The surface covered by this antibody is a sheet of strands edged by loops, with the start of a helix at one side. It mixes positive arginines, an exposed histidine, greasy side chains and a rim of negative glutamates. It belongs to a DUF2750 domain-containing protein from Alteromonadales, and the sequence shown may be one domain of it.

Target sequence: MRKISENDVQNFIKPYIGKVVSRVRQGHGSAIFLEVDDLTIMIEWSWRVEKGNEIAFGSWSDSSMFKSYLDTLHGLFISNISFQSRLPEVVVELSGNTWVCSFSTVEGDPEWALITPSNTLLSKSGFLAFE

Starting antibody, heavy and light chains: VH: QVQLQQSGADLVRPGASVKLSCTASGFTITPYWMHWVKQRPEQGLEWIGRILPAIGRTKYAPKFQDKATLTADTSSNTAYLQLSSLTSEDTAVYYCGRELDAISWGQGTTLTVSS VL: DIVMTQSQKLMSTSVGDRVSITCKASQIVGNEVAWYQQKPGQSPKPLIYLASTRDTGVPDRFTGSGSGTDFTLTINNVQSDDLADYFCLQSYGYPATFGAGTKLELK

Co-folded model of the target and the binder:
């Protein structure tokens, strides 16, 4: 496992600050994918979207509304990407007072990934790691 | 032109192993779940598993846990299905697919296991 | 495993007809159902994903409906080119599972 620094993480994230969400897709296992330039943000199973001080929708929301809910993320831009909890979860801060948050509830490592053509940032064995 | 090109038909003996390939053109497999399914006339379509090529993360149907191994090589833009300890029950057409909104499948590979 | 039941294995129809193919899940799968068309010797082709959204290039005479456990693929104004097997797929749970298929033939 490659040891990473806070600077390594910031250098990975920085090119995507201010970039727009060009596509939102739903995948197997209630996954959500946000495409931003050549970055793909993938969160499996349990996630939520916060708007202001409320949960706007999430992985358990009414499926009949999912397309309209996901469409609300299209065109927003990334303000920040941060990490929280002892086993790191990802928080994607978007414009429009909007946050996309992972809350993994399945055995193993938290199942989110930030995927670029050169490498991938993920949560593994209690740490942020590149692969 | 988005396409998945699968390896050609293969005839193998029982007990052997085989590695089927699925090469993408027109997109990179790296950020997509790549699925594999098995199709037999009497058994229909059965999901084998999926892989996220960026990190090699896999999920398998329990039935295939000890039969199938999914791998991917992002540098060659190719996903692989390895089947071990082949028996006549493994005779089937195997499809790989990219999950974008829907799953789009390759042309399939016919595997025949015969003594 | 979640069982996807297509109760009709064979349906006979005529050009111009309206046909409805059903698929029932053994438990709630939300909207995570897709429909596939497969002709002899060909790979399955996606028609519908997320229960009701047509894949790119699919004619609007194909519509999907339903949520939860009961799903329907409707083909309006059936064409001879629509002769095929039709499968539902749920992708909510692990493993993903397919229906056994419904064969559509012309009278």
């Amino acid at each position: 496992m490659r040891k990473i620094s806070e600077n390594d993480v910031q250098n990975f994230i920085k090119p995507y600050i201010g970039k727009v969400v060009s596509r939102v897709r739903q995948g197997h296992g209630s996954a959500i994918f946000l495409e931003v330039d050549d970055l793909t943000i993938m969160i499996e199973w349990s996630w939520r979207v916060e708007k202001g001080n409320e949960i706007a929708f999430g992985s358990w929301s009414d499926s009949s509304m999912f397309k309209s809910y996901l469409d609300t993320l299209h065109g927003l831009f990334i303000s920040n990407i941060s990490f929280q909890s002892r086993l790191p979860e990802v928080v994607v801060e978007l414009s429009g007072n909007t946050w996309v948050c992972s809350f993994s509830t399945v055995e193993g490592d938290p199942e989110w990934a930030l995927i670029t053509p050169s490498n991938t940032l993920l949560s593994k064995s209690g740490f942020l790691a590149f692969e | 032109q988005v396409q998945l090109q699968q390896s050609g038909a293969d005839l193998v003996r029982p007990g052997a192993s085989v590695k089927l390939s699925c090469t993408a053109s027109g997109f990179t497999i790296t950020p997509y779940w790549m699925h594999w399914v098995k199709q037999r006339p009497e058994q229909g379509l059965e999901w084998i598993g999926r892989i996220l090529p960026a990190i090699g993360r896999t999920k398998y149907a329990p039935k295939f846990q000890d039969k199938a191994t999914l791998t991917a090589d992002t540098s060659s833009n190719t996903a692989y299905l390895q089947l071990s300890s082949l028996t006549s029950e493994d005779t089937a057409v195997y499809y790989c697919g990219r999950e974008l909104d829907a799953i789009s499948w390759g042309q399939g590979t016919t595997l025949t296991v015969s003594s | 495993d979640i069982v996807m039941t297509q109760s009709q294995k064979l349906m006979s129809t005529s050009v111009g007809d309206r046909v409805s193919i059903t698929c029932k899940a053994s438990q709630i799968v939300g909207n995570e159902v897709a429909w596939y068309q497969q002709k002899p010797g060909q790979s399955p082709k996606p028609l519908i994903y997320l229960a009701s959204t047509r894949d790119t290039g699919v004619p609007d005479r194909f519509t999907g409906s339903g949520s939860g456990t009961d799903f329907t693929l409707t083909i309006n104004n059936v064409q001879s080119d629509d002769l095929a097997d039709y499968f539902c797929l749920q992708s909510y749970g692990y493993p993903a599972t397919f229906g056994a298929g419904t064969k559509l033939e012309l009278k």

Residues are counted in order along each chain shown, not by an antibody numbering scheme. In the starting model, heavy R50 and R57 paired with target E44, and heavy K59 with target E111. Heavy L52, A54 and I55 covered the greasy strand residues, while heavy Y32 and L100 lay against target R25. The light chain reached target Q26, H28, G29 and S63. No effect here was measured: structures and outcomes alike were computed, by comparing how favorable a structure prediction model judged each interface to be. Each step altered the template, the best design so far, and a change was kept only if the prediction improved.

The first step was L to W at heavy position 52, in the second heavy loop. Checked in silico, it looked like a large binder downgrade, and the template stayed as it was. L52 had packed against target I115; W52 could not be placed with confidence. The likely reason is size, since W is much bulkier than L.

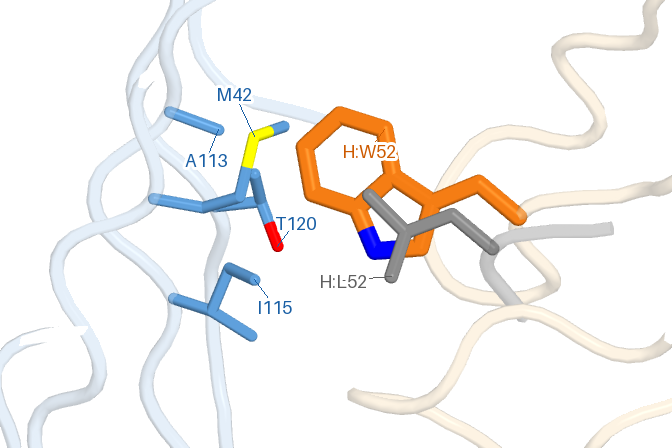
L to W at heavy position 52, with the old side chain in gray, the new one in orange, and target residues M42, A113, I115 and T120 in blue. Only one of the repeated predictions is pictured each time, with dashes for its possible hydrogen bonds; the discussion ignores those that don't recur across predictions.

The next step paired Y to D at heavy position 32, in the first loop, with A to Y at heavy position 54, in the second. For binding to the target, the pair was predicted to be strongly detrimental, and it was dropped. Y32 had packed on target R25 and A54 on target I115, but neither replacement settled into a reliable position. Bulk at position 54 may have contributed, though the pair cannot show which change did the harm.

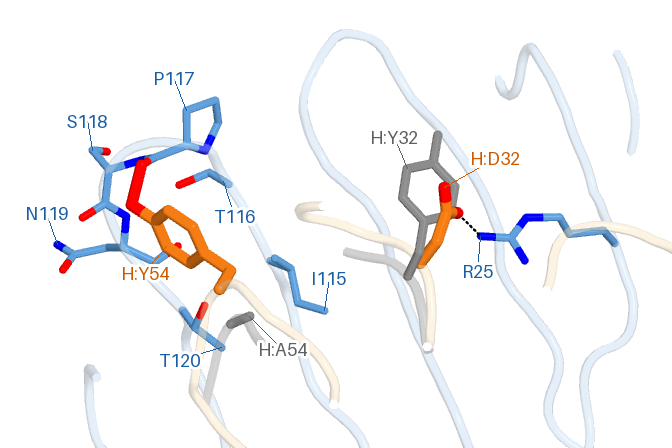
A to Y at heavy position 54 and Y to D at heavy position 32, near target residues R25, I115, T116, P117, S118, N119 and T120.

Y to F at heavy position 32 came next, on its own. Within the binder, this change was predicted to leave affinity for the target about the same, so the template kept Y. F32 still packed on target R25, as Y32 had. The ring probably matters more here than the hydroxyl, the only group removed.

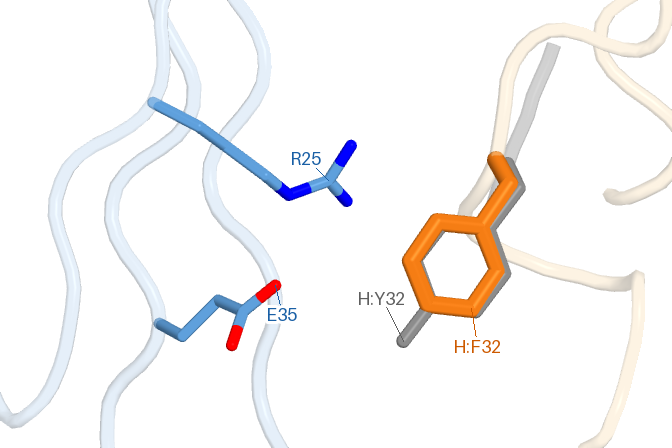
Y to F at heavy position 32, near target residues R25 and E35.

The following step was Y to K at light position 92, in the third light loop. With it introduced, the predicted affinity of the binder for the target rose, and K92 joined the template. Y92 had made only loose contact with target H28, G29 and S30, whereas K92 formed a hydrogen bond with S30. Elsewhere, heavy K59 gained packing on target W45, while heavy P31 lost its packing on I115. These mixed shifts do not clearly explain the gain.

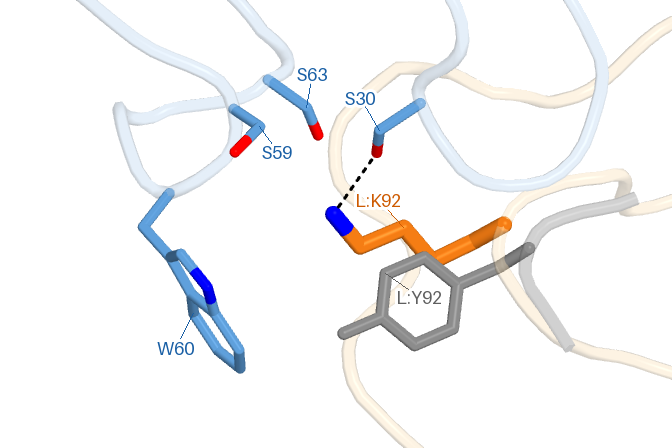
Y to K at light position 92, near target residues S30, S59, W60 and S63.

R to S at heavy position 57, in the second loop, was then tried. According to the structural model, it left predicted binding about the same, and R57 was retained. R57 had formed a salt bridge with target E44 and packed on E111; S57 kept no steady contact. Heavy R50 also paired with E44, so the lost charge may have been partly redundant.

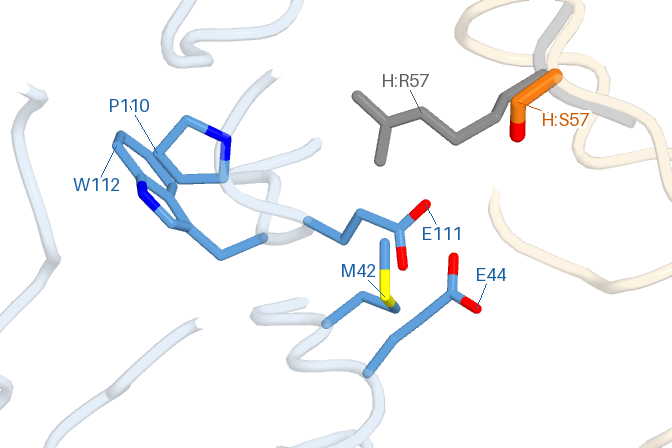
R to S at heavy position 57, near target residues M42, E44, P110, E111 and W112.

Next, K to S at heavy position 59 was combined with K to W at light position 92. What was modeled in this case appeared to impair binding to the target, and neither change was kept. K59 had held a salt bridge with target E111 and packed on W45, and S59 did neither. W92 gave up the hydrogen bond to S30 for loose contact around it. Losing a positive charge beside E111 is a plausible cause, but the two changes were not separated.

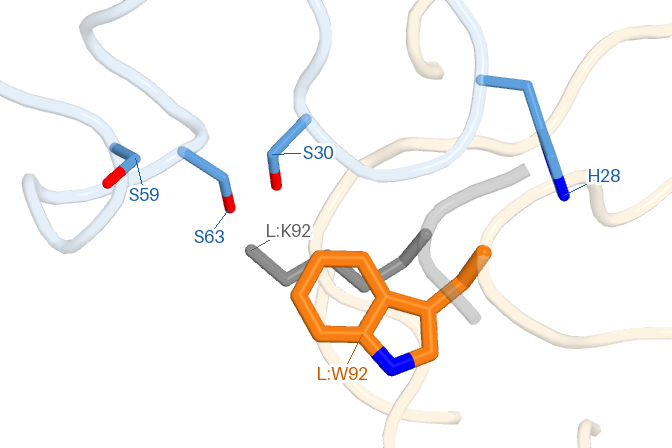
K to W at light position 92, near target residues H28, S30, S59 and S63.

P to V at light position 95, also in the third light loop, followed. Checked in silico, it looked like a binder upgrade, and V95 entered the template. P95 had only grazed target H28, and V95 had no steady contact at all. Further away, heavy R50 gained a hydrogen bond to H28 and heavy P31 regained I115, but the backbone hydrogen bond from P31 to R25 was lost. Any benefit was therefore probably indirect, and the contacts do not show how it arose.

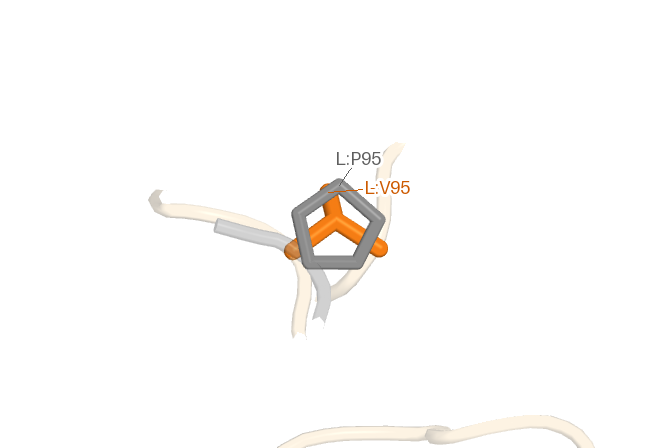
P to V at light position 95, with no target residue close enough to be drawn.

With V95 in place, K to H at light position 92 was tested. For binding to the target, it was predicted to be neutral, and K92 stayed. H92 lost the hydrogen bond to target S30 and sat loosely by G29 and S30, while heavy H35 began to pack on H28. That single hydrogen bond seems to have counted for little in this template.

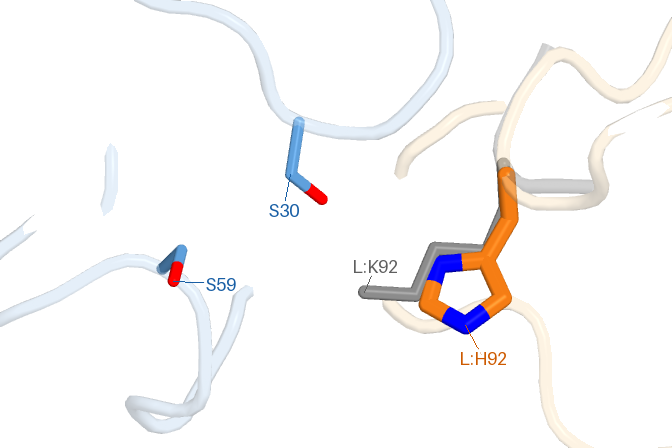
K to H at light position 92, near target residues S30 and S59.

The same position was then changed from K to Y, the residue found there at the start. Within the binder, this too was predicted to leave affinity for the target about the same, and the template did not move. Y92 also gave up the hydrogen bond and rested lightly near target G29 and S30. The advantage of K over Y seen earlier did not reappear beside V95, and the contacts do not say why.

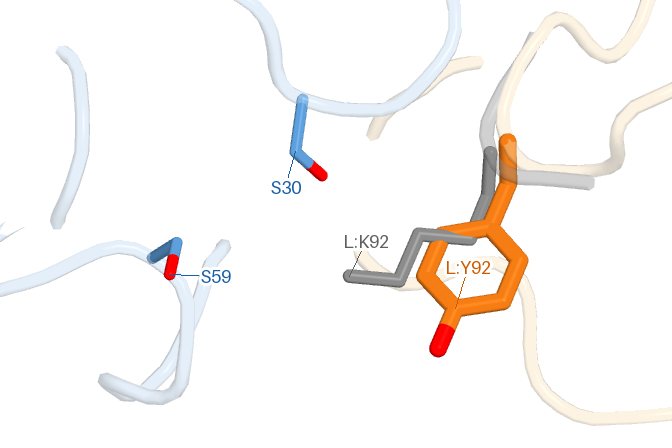
K to Y at light position 92, near target residues S30 and S59.

Another step joined W to F at heavy position 33, in the first heavy loop, with E to K at light position 32, in the first light loop. With both introduced, the predicted affinity of the binder for the target rose, and both were carried forward. W33 had packed on target F33, M42 and E44; the smaller F33 of the heavy chain packed on target H28, A31, F33 and E44. Light E32 had bonded to S30, while K32 used its side chain to bond to the backbone of G27 and G29. An aromatic ring was thus kept amid greasy neighbors, but the pair does not reveal which change helped.

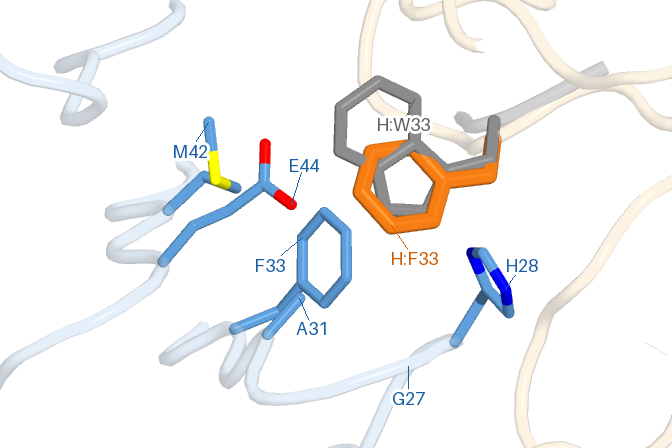
W to F at heavy position 33, near target residues G27, H28, A31, F33, M42 and E44.

N to H at light position 31 and Y to F at light position 94 were then tried together. According to the structural model, they left predicted binding about the same, and the template stayed put. N31 had packed on target S64; H31 instead bonded to Q26 and packed on F66. Position 94 held target H28 through its backbone before and after, which may be why its side chain could change freely.

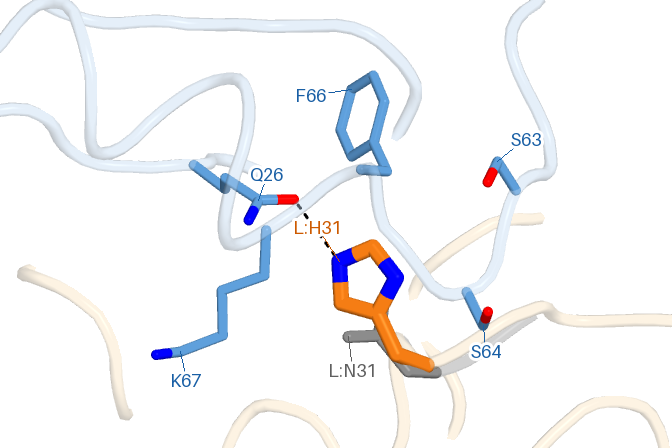
N to H at light position 31, near target residues Q26, S63, S64, F66 and K67.

In the third heavy loop, E to D at position 99 was next. What was modeled in this case appeared to leave binding to the target about the same, and E99 remained. E99 had packed on target G27 and H28 and bonded to the backbone of H28; the shorter D99 only brushed R25. A new hydrogen bond from heavy Y32 to target R23 may have offset part of that loss.

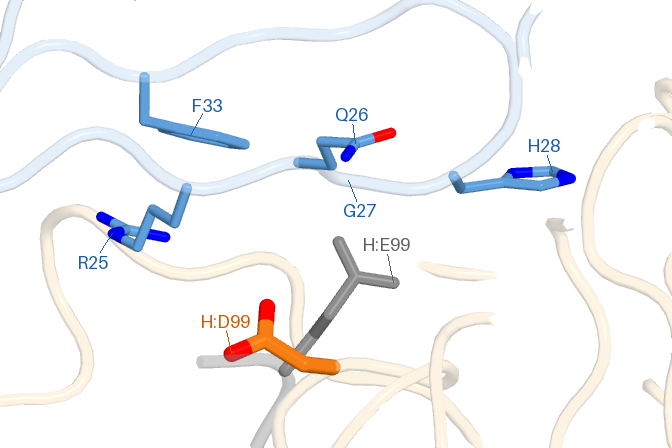
E to D at heavy position 99, near target residues R25, Q26, G27, H28 and F33.

The next pair was F to Y at heavy position 33 and L to R at heavy position 52. Checked in silico, it looked like a large binder downgrade, and it was dropped. On paper the contacts looked rich: Y33 kept its packing and added a hydrogen bond to target E44, and R52 formed a salt bridge with E44. However, L52's packing on I115 was gone. Placing a charge where a greasy side chain had sat is a likely cost, though the pair leaves the blame unassigned.

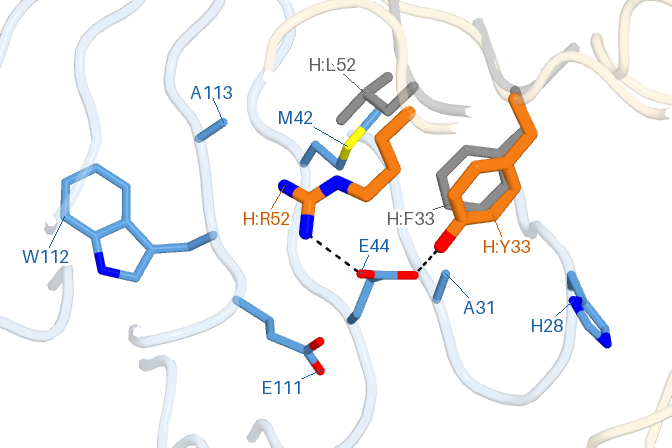
F to Y at heavy position 33 and L to R at heavy position 52, near target residues H28, A31, M42, E44, E111, W112 and A113.

A to W at heavy position 54 was then tested alone. For binding to the target, it was predicted to be strongly detrimental, and A54 was kept. W54 packed on target S118, N119, T120 and E131 and bonded to T120 and the backbone of E131, yet both A54 and heavy P31 lost their packing on I115. The much larger side chain probably disturbed a close fit.

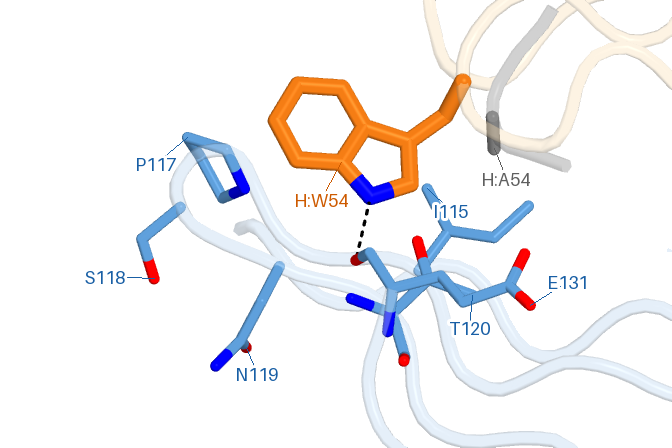
A to W at heavy position 54, near target residues I115, P117, S118, N119, T120 and E131.

One more step combined F to K at heavy position 33 with G to V at light position 93. Within the binder, this pair was predicted to decrease affinity for the target greatly, and the template was unchanged. K33 gained a salt bridge with target E44 and a hydrogen bond to the backbone of H28, but its packing shrank to target F33 alone. V93 kept the backbone hydrogen bond to H28. Loss of the aromatic ring may explain the drop, but the changes were not isolated.

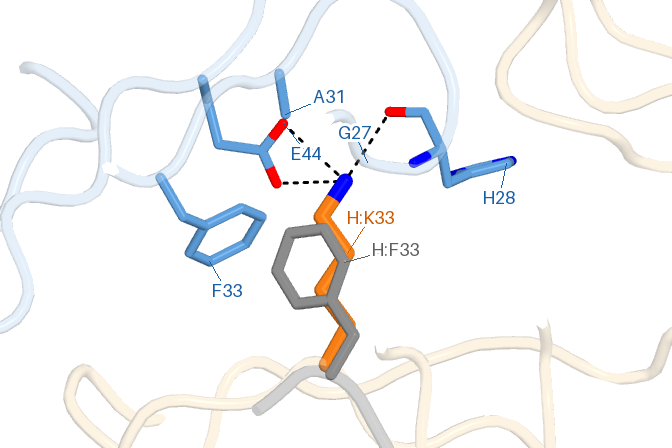
F to K at heavy position 33, near target residues G27, H28, A31, F33 and E44.

The best design overall was therefore the template carrying F at heavy position 33 and K32, K92 and V95 in the light chain, predicted to be far better than the start.

Final antibody, heavy and light chains: VH: QVQLQQSGADLVRPGASVKLSCTASGFTITPYFMHWVKQRPEQGLEWIGRILPAIGRTKYAPKFQDKATLTADTSSNTAYLQLSSLTSEDTAVYYCGRELDAISWGQGTTLTVSS VL: DIVMTQSQKLMSTSVGDRVSITCKASQIVGNKVAWYQQKPGQSPKPLIYLASTRDTGVPDRFTGSGSGTDFTLTINNVQSDDLADYFCLQSKGYVATFGAGTKLELK

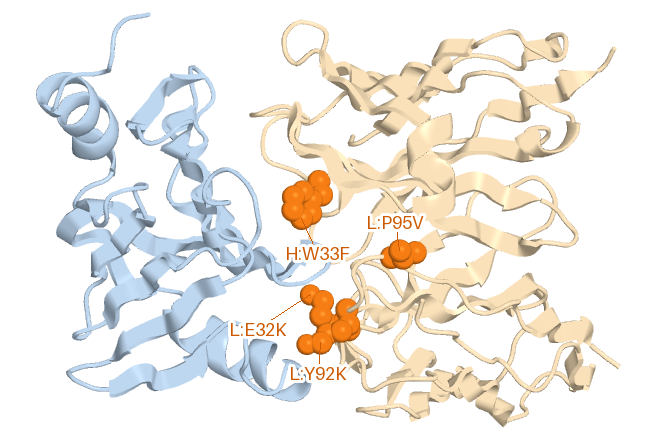
The whole final complex, with the target in pale blue, the binder in pale orange, and the side chains that differ from the start as orange spheres.

For this target, the predictions favor a heavy chain that fits closely over the greasy strands. Position 54 should stay small: W failed badly alone, and Y failed in a pair. Position 52 favors a medium, greasy side chain facing I115; W alone and R in a pair both fared far worse. Position 33 seems to want an aromatic ring, with F the best supported, although every change there came with another. At position 32, Y and F served equally well against R25, while D appeared only in a failed pair.

Around the rim, positive charge suits E44 and E111. Keeping R50 and K59 is sensible, though K59 was tested only in a pair and R57 proved dispensable. Position 99 accepted either acid.

In the light chain, K at position 32 is promising but not proven alone. Position 92 tolerated K, H and Y once V95 was present, and V95 itself helped for reasons the contacts leave open. Above all, the predictions warn against trading close greasy packing for bulk or extra charge, even when new hydrogen bonds or salt bridges appear.